Researcher: The target is an N-acetyltransferase from Undibacterium, possibly just one domain of it. The binder is a 79-residue minibinder.

Target sequence: MFSIALRQLYPSDLTAFLKIHCDPKTTQFNPAGPYTPLRATELLQTWCAHWQQHGFGYWTVTDAEQPEQVIGFGGIMRKKVGHLDGLNIYFRLAPTAWGKGYASQIALAALDLAFTELKASEVLGLVHKDNLASRRTLERAGFVQFTTLNDAADNEPSLIYRALPGSAAEPKA

Starting binder: MKYYLIEIDASGISLKELLKKLKKVIEKLKKKDKGFRGAKIIFYETGKRERALIALKTDESKKILKKELGKEVKVKFLN

Co-folded model of the target and the binder:
Amino acid sequence: MFSIALRQLYPSDLTAFLKIHCDPKTTQFNPAGPYTPLRATELLQTWCAHWQQHGFGYWTVTDAEQPEQVIGFGGIMRKKVGHLDGLNIYFRLAPTAWGKGYASQIALAALDLAFTELKASEVLGLVHKDNLASRRTLERAGFVQFTTLNDAADNEPSLIYRALPGSAAEPKA
Amino acid sequence: MKYYLIEIDASGISLKELLKKLKKVIEKLKKKDKGFRGAKIIFYETGKRERALIALKTDESKKILKKELGKEVKVKFLN
Repeated sequence: MFSIALRQLYPSDLTAFLKIHCDPKTTQFNPAGPYTPLRATELLQTWCAHWQQHGFGYWTVTDAEQPEQVIGFGGIMRKKVGHLDGLNIYFRLAPTAWGKGYASQIALAALDLAFTELKASEVLGLVHKDNLASRRTLERAGFVQFTTLNDAADNEPSLIYRALPGSAAEPKA
Repeated sequence: MKYYLIEIDASGISLKELLKKLKKVIEKLKKKDKGFRGAKIIFYETGKRERALIALKTDESKKILKKELGKEVKVKFLN
């Protein structure tokens, strides 16, 4: 049985944040490759500011039985996805946390927050077409392929997935 | 085989205590229900509140699950 706790993101998460976001393994589908430490630090600051402004945002993901052990980051926050302005789903897990259904659990919690507390009309996710694992995670959580984003510098369109209220699906057992 | 997504009222319970209660119920259900396939417990917070979800795959009926879980915690089935 795998249990996760999704808590508020803090500047004190920087060490774990750098380890995960600067790792080439977790950034295989980033067009620009791994984050530099400077860029990852700026990103953490931006996400922490979102929490302060809105009272929600991307979570720090921990093992519920080992809450000091950060295993990843993810959830929803307000963001532009192409020309669309709304809630964006995100997840990035340490390689040691892969294959345990954690991304699906993050997606379920994100949709519960979005539709039961925030009363959003939709949640969007941007995913590289070749990132089959992320596509599968979103589809299993109730997202469907909605449109594409054609502003990629290397002429590789990204997929935009969408979830609507009541679309939650079966998590991995 | 059925899938249930269940929201848990975590009011007045620490995450550690809630996890202990839920694991106890899940182990009891696992022994009782031979069609039991798994449970995942997800805790998450906002600036306003803390919530818990159970994603449960089992042959048990919703009625029995509501009864057994309800002995320990207040629940709301989302499906």

Where is the site?

Modeller: It spans the target's N-terminal strand, the helix carrying L108, D112 and L113, and nearby loops. All structures and binding effects here are model predictions, not experimental findings.

Researcher: Each trial mutates the binder's parent sequence, the best design so far. True or false: K57->R is predicted to boost affinity.

Modeller: True, predicted affinity rises, and R57 joins the parent sequence. In the binder's third strand, lysine forms a salt bridge with target E170 and touches A173. Arginine gives up the bridge but packs against target P171, K172 and A173, hydrogen-bonding to the first two backbones. Its multiple hydrogen-bond donors may suit this stretch.

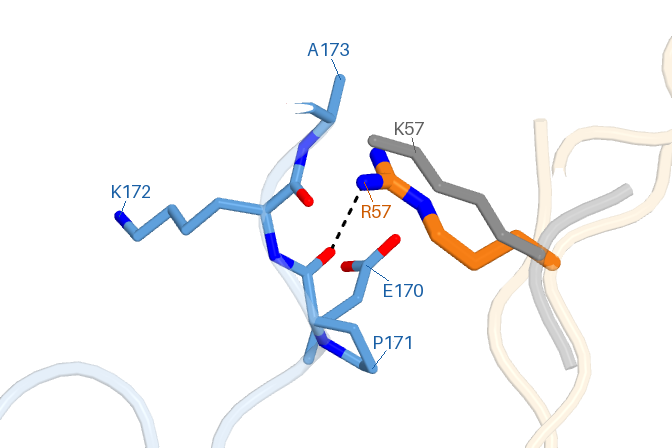
K57->R near target E170, P171, K172 and A173, with the old side chain gray, the new one orange and target residues blue. These views use one predicted model apiece and draw its polar contacts as dashes; some don't hold up in repeat predictions, and the text doesn't count them.

Researcher: Would I41->A be expected to bind less well than the parent sequence?

Modeller: No, about as well, so I41 stays. This second-strand isoleucine touches target M1 and S3, and its backbone bonds to F2 and I4. Alanine retains only the I4 bond, suggesting the other contacts are dispensable.

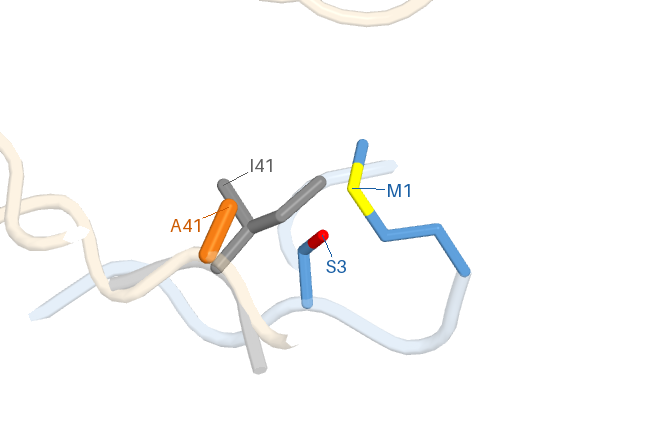
I41->A beside target M1 and S3.

Researcher: What would you expect L19->F to do to binding?

Modeller: Probably nothing, and L19 remains. In the binder's first helix, leucine rests against target A64 and E65, while phenylalanine reaches S3 and E65. The ring seems merely to trade one contact for another.

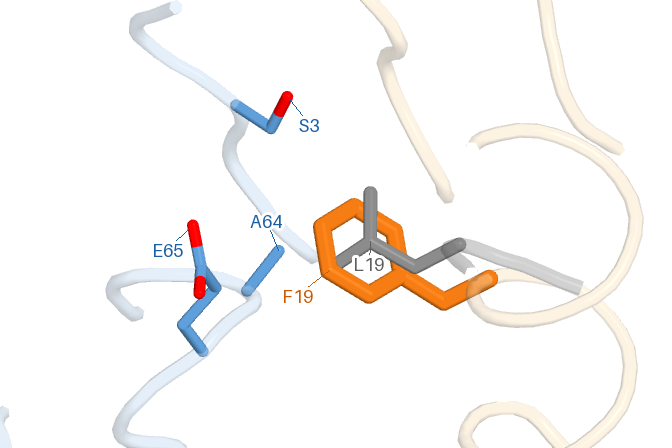
L19->F near target S3, A64 and E65.

Researcher: Does L53->Q lose predicted affinity?

Modeller: Yes, it fares far worse and is dropped. Leucine in the third strand lies against D112 on the target helix. With glutamine there is no reliable pose to inspect, but a polar amide may be a poor substitute for that nonpolar packing.

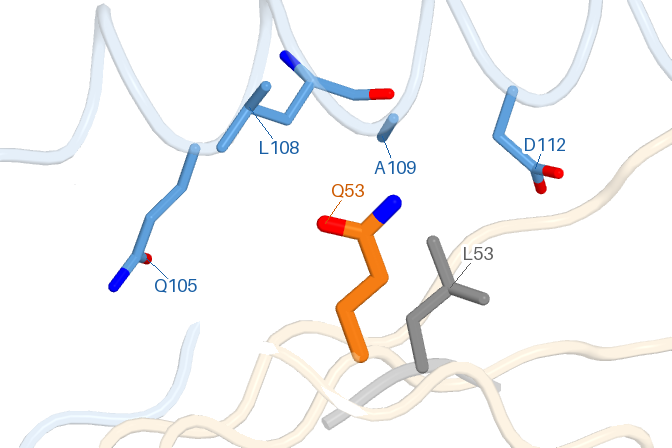
L53->Q with target Q105, L108, A109 and D112.

Researcher: True or false: I41->P should strengthen binding.

Modeller: False; predicted binding falls sharply, no convincing complex emerges, and I41 stays. Proline lacks the backbone NH and restricts strand geometry, so it probably disrupts the pairing with target F2 and I4, part of which alanine preserves.

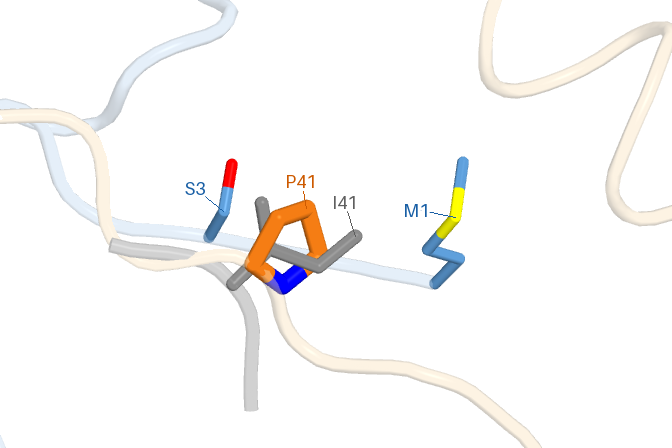
I41->P beside target M1 and S3.

Researcher: Would E45->H bind less well in the model?

Modeller: Yes, less well, so E45 stays. This second-strand glutamate packs against target R7 and Q8 and hydrogen-bonds to the Q8 backbone. Histidine keeps the backbone bonds to target L6 and W59 but touches W51 instead, which apparently does not compensate.

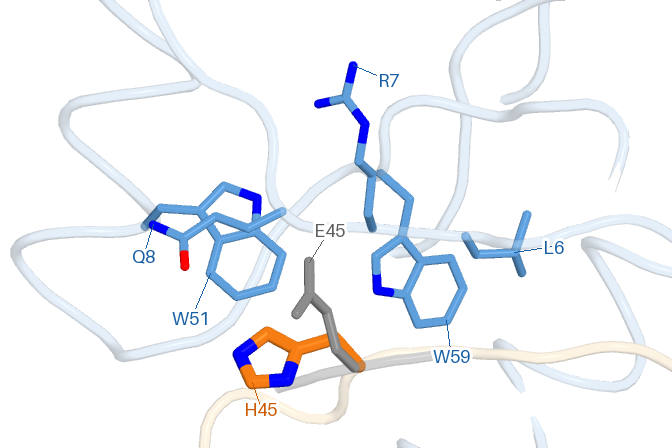
E45->H among target L6, R7, Q8, W51 and W59.

Researcher: What do you expect from Y44->N?

Modeller: Probably much weaker binding, with no trustworthy pose, so it is discarded. The second-strand tyrosine nestles among target L6, W59, A109, D112 and L113, hydrogen-bonding to D112 and the L113 backbone. Asparagine is likely too short and polar to fill that largely hydrophobic space.

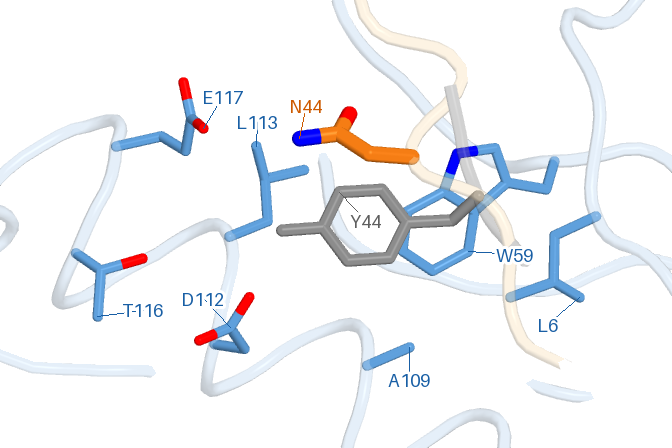
Y44->N with target L6, W59, A109, D112 and L113.

Researcher: Does I41->W lose affinity in the predictions?

Modeller: Yes, a great deal, and I41 stays. Tryptophan still touches target M1 and S3 and adds a hydrogen bond to S3, but both backbone bonds, to F2 and I4, disappear. Binder K23 and I26 also leave target M1. Since alanine is tolerated, bulk probably disturbs the strand pairing.

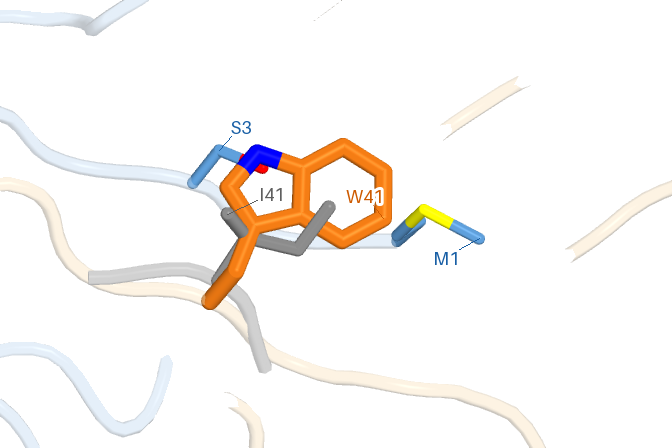
I41->W beside target M1 and S3.

Researcher: True or false: Y3->F would raise predicted affinity.

Modeller: True, it rises, and F3 joins R57 in the parent sequence. In the first strand, tyrosine contacts target E170 and P171, whereas phenylalanine contacts A169 and E170. The hydroxyl has no hydrogen bond to the target, so removing it may let the ring settle better.

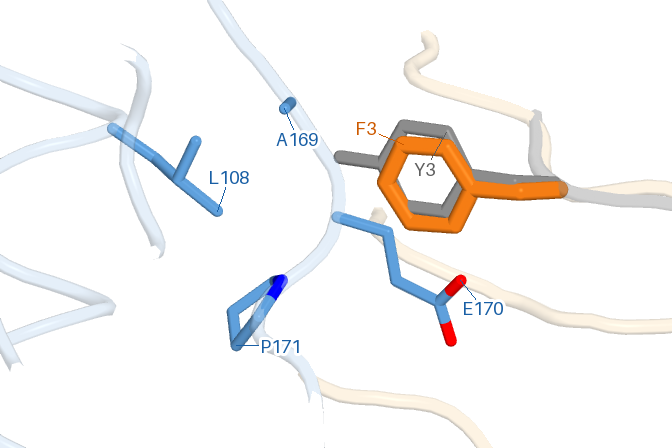
Y3->F near target A169, E170 and P171.

Researcher: Would E45->D be predicted to bind less well than that new parent sequence?

Modeller: Yes, and E45 is retained. Aspartate preserves the charge and the backbone bonds to target L6 and W59, but loses R7 and Q8. Binder T46 and G47 also lose hydrogen bonds to the target. Together with histidine, this suggests that glutamate's reach and shape matter, beyond its charge.

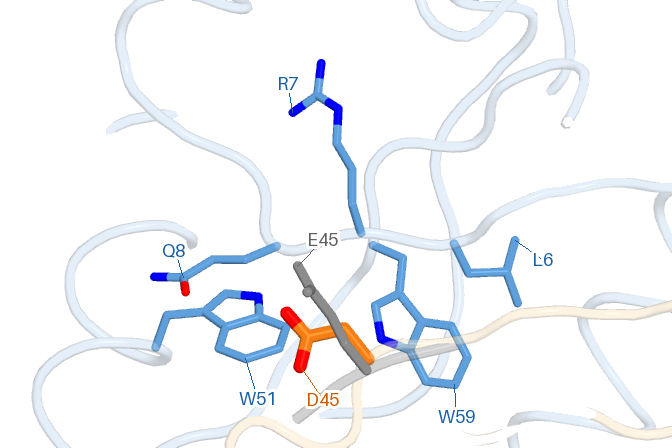
E45->D among target L6, R7, Q8, W51 and W59.

Researcher: What should E7->R do to binding strength?

Modeller: Probably nothing, so E7 stays. This first-strand glutamate sits near the like-charged target D112 and hydrogen-bonds to T116. Arginine keeps a T116 bond and forms a salt bridge with D112. That looks favorable, and the contacts do not explain the lack of gain.

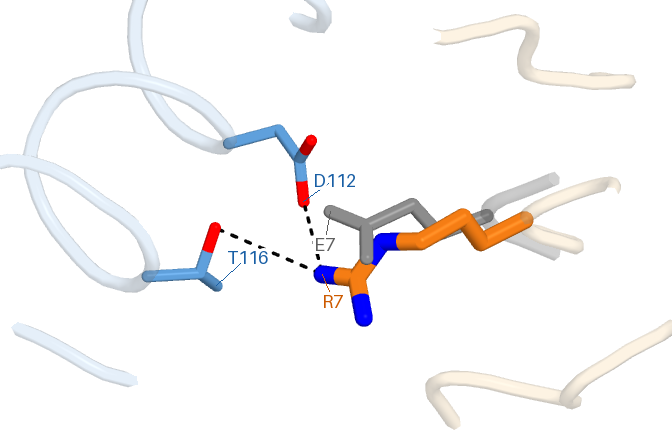
E7->R beside target D112 and T116.

Researcher: Does the L53->W variant lose modelled affinity?

Modeller: Yes, heavily, and it is set aside. Leucine here contacts target L108 and D112, but tryptophan meets P171 instead and the whole binder shifts. Considering glutamine too, this spot seems to need both modest size and nonpolar character.

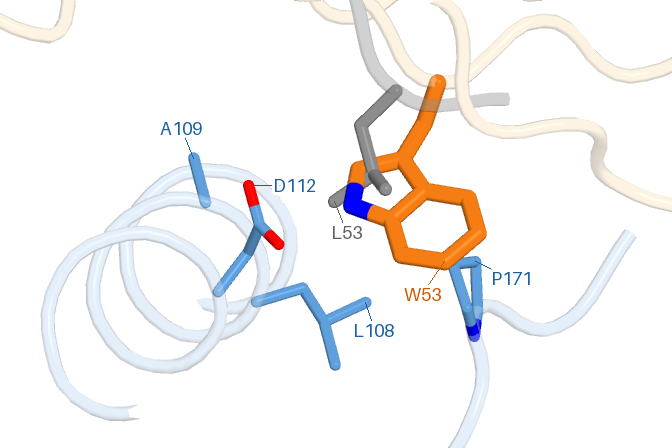
L53->W with target L108, A109, D112 and P171.

Researcher: True or false: L15->I is expected to boost affinity.

Modeller: True, predicted affinity goes up, and I15 enters the parent sequence. Leucine in the first helix packs against target A64, while isoleucine only grazes A5 and A64. Binder I41 even loses its backbone bond to target I4, so the contacts leave this gain unexplained.

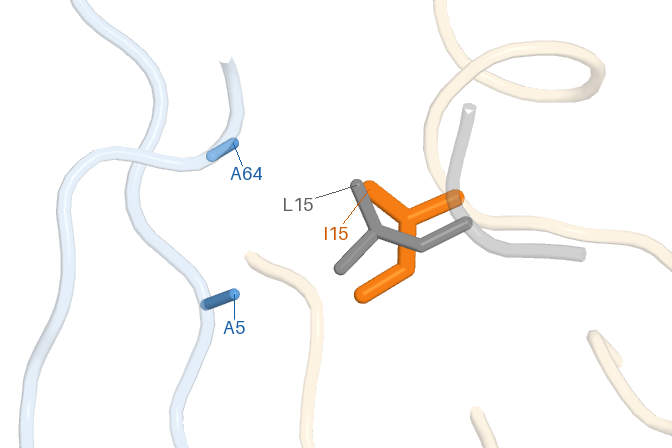
L15->I near target A5 and A64.

Researcher: Would K48->L bind less well, by prediction?

Modeller: Yes, so K48 stays. Either side chain in this binder loop only brushes target E117, and the variant scores its loss despite a new salt bridge between binder R51 and target D112. Removing a positive charge near an acidic patch may be the cost, though direct contacts do not show it.

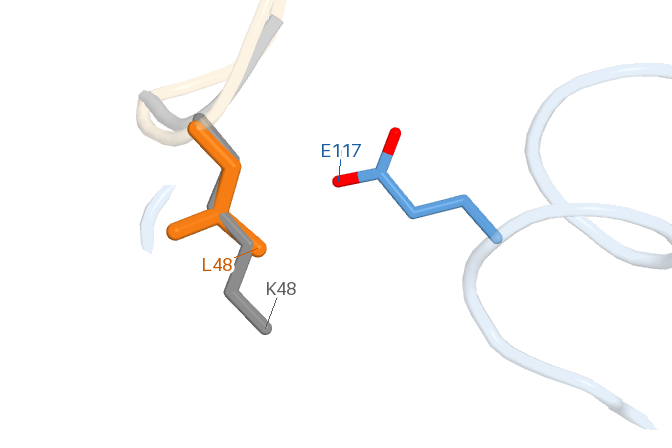
K48->L near target E117.

Researcher: What would you expect of G47->I?

Modeller: Probably no change in binding, and G47 remains. Both residues in this loop make a backbone hydrogen bond with target G55. Isoleucine adds packing against G55, apparently tolerated but unrewarded.

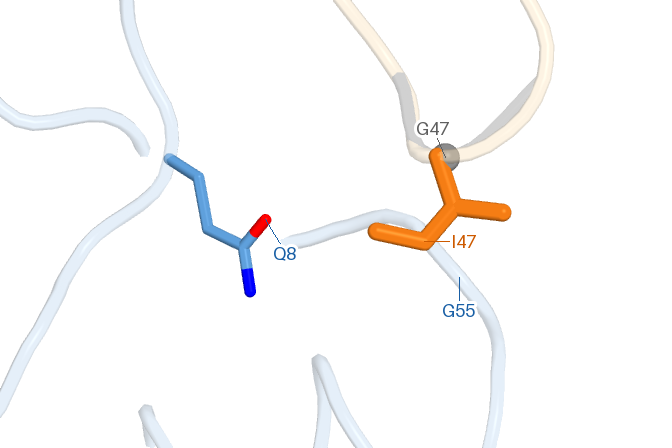
G47->I near target Q8 and G55.

Researcher: Which design is best overall?

Modeller: The one with Y3->F + L15->I + K57->R, predicted to bind far better than the start, with a confidently modelled interface.

Final binder: MKFYLIEIDASGISIKELLKKLKKVIEKLKKKDKGFRGAKIIFYETGKRERALIALRTDESKKILKKELGKEVKVKFLN

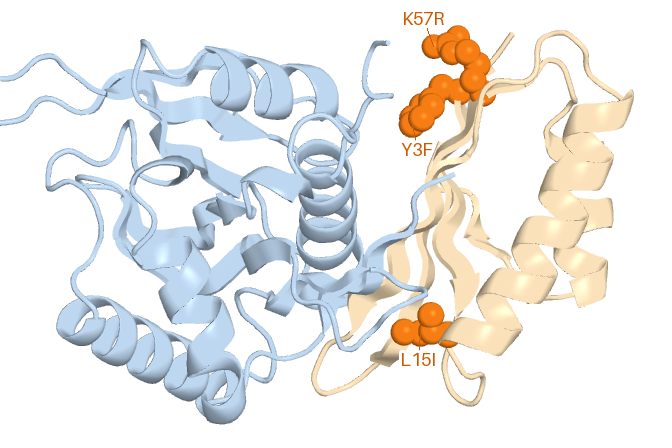
The final complex, with the target pale blue, the binder pale orange and the side chains changed from the start as orange spheres.

Researcher: What does this target want from a binder?

Modeller: The predictions favor a strand whose backbone pairs with target I4 and L6, here through binder F43 and E45. On that strand they favor tyrosine at 44, filling the space between target L6, W59 and the helix, and glutamate at 45, reaching target R7 and Q8. Position 53 suits a medium-sized nonpolar side chain against target L108 and D112.

At the binder's edges, they prefer phenylalanine at 3, isoleucine at 15, lysine at 48 and arginine at 57, although R57's contacts do not persist in the final model. They disfavor proline or great bulk at 41, a small polar residue at 44, histidine or aspartate at 45, and polar or oversized residues at 53. An added salt bridge or extra packing does not by itself ensure stronger predicted binding.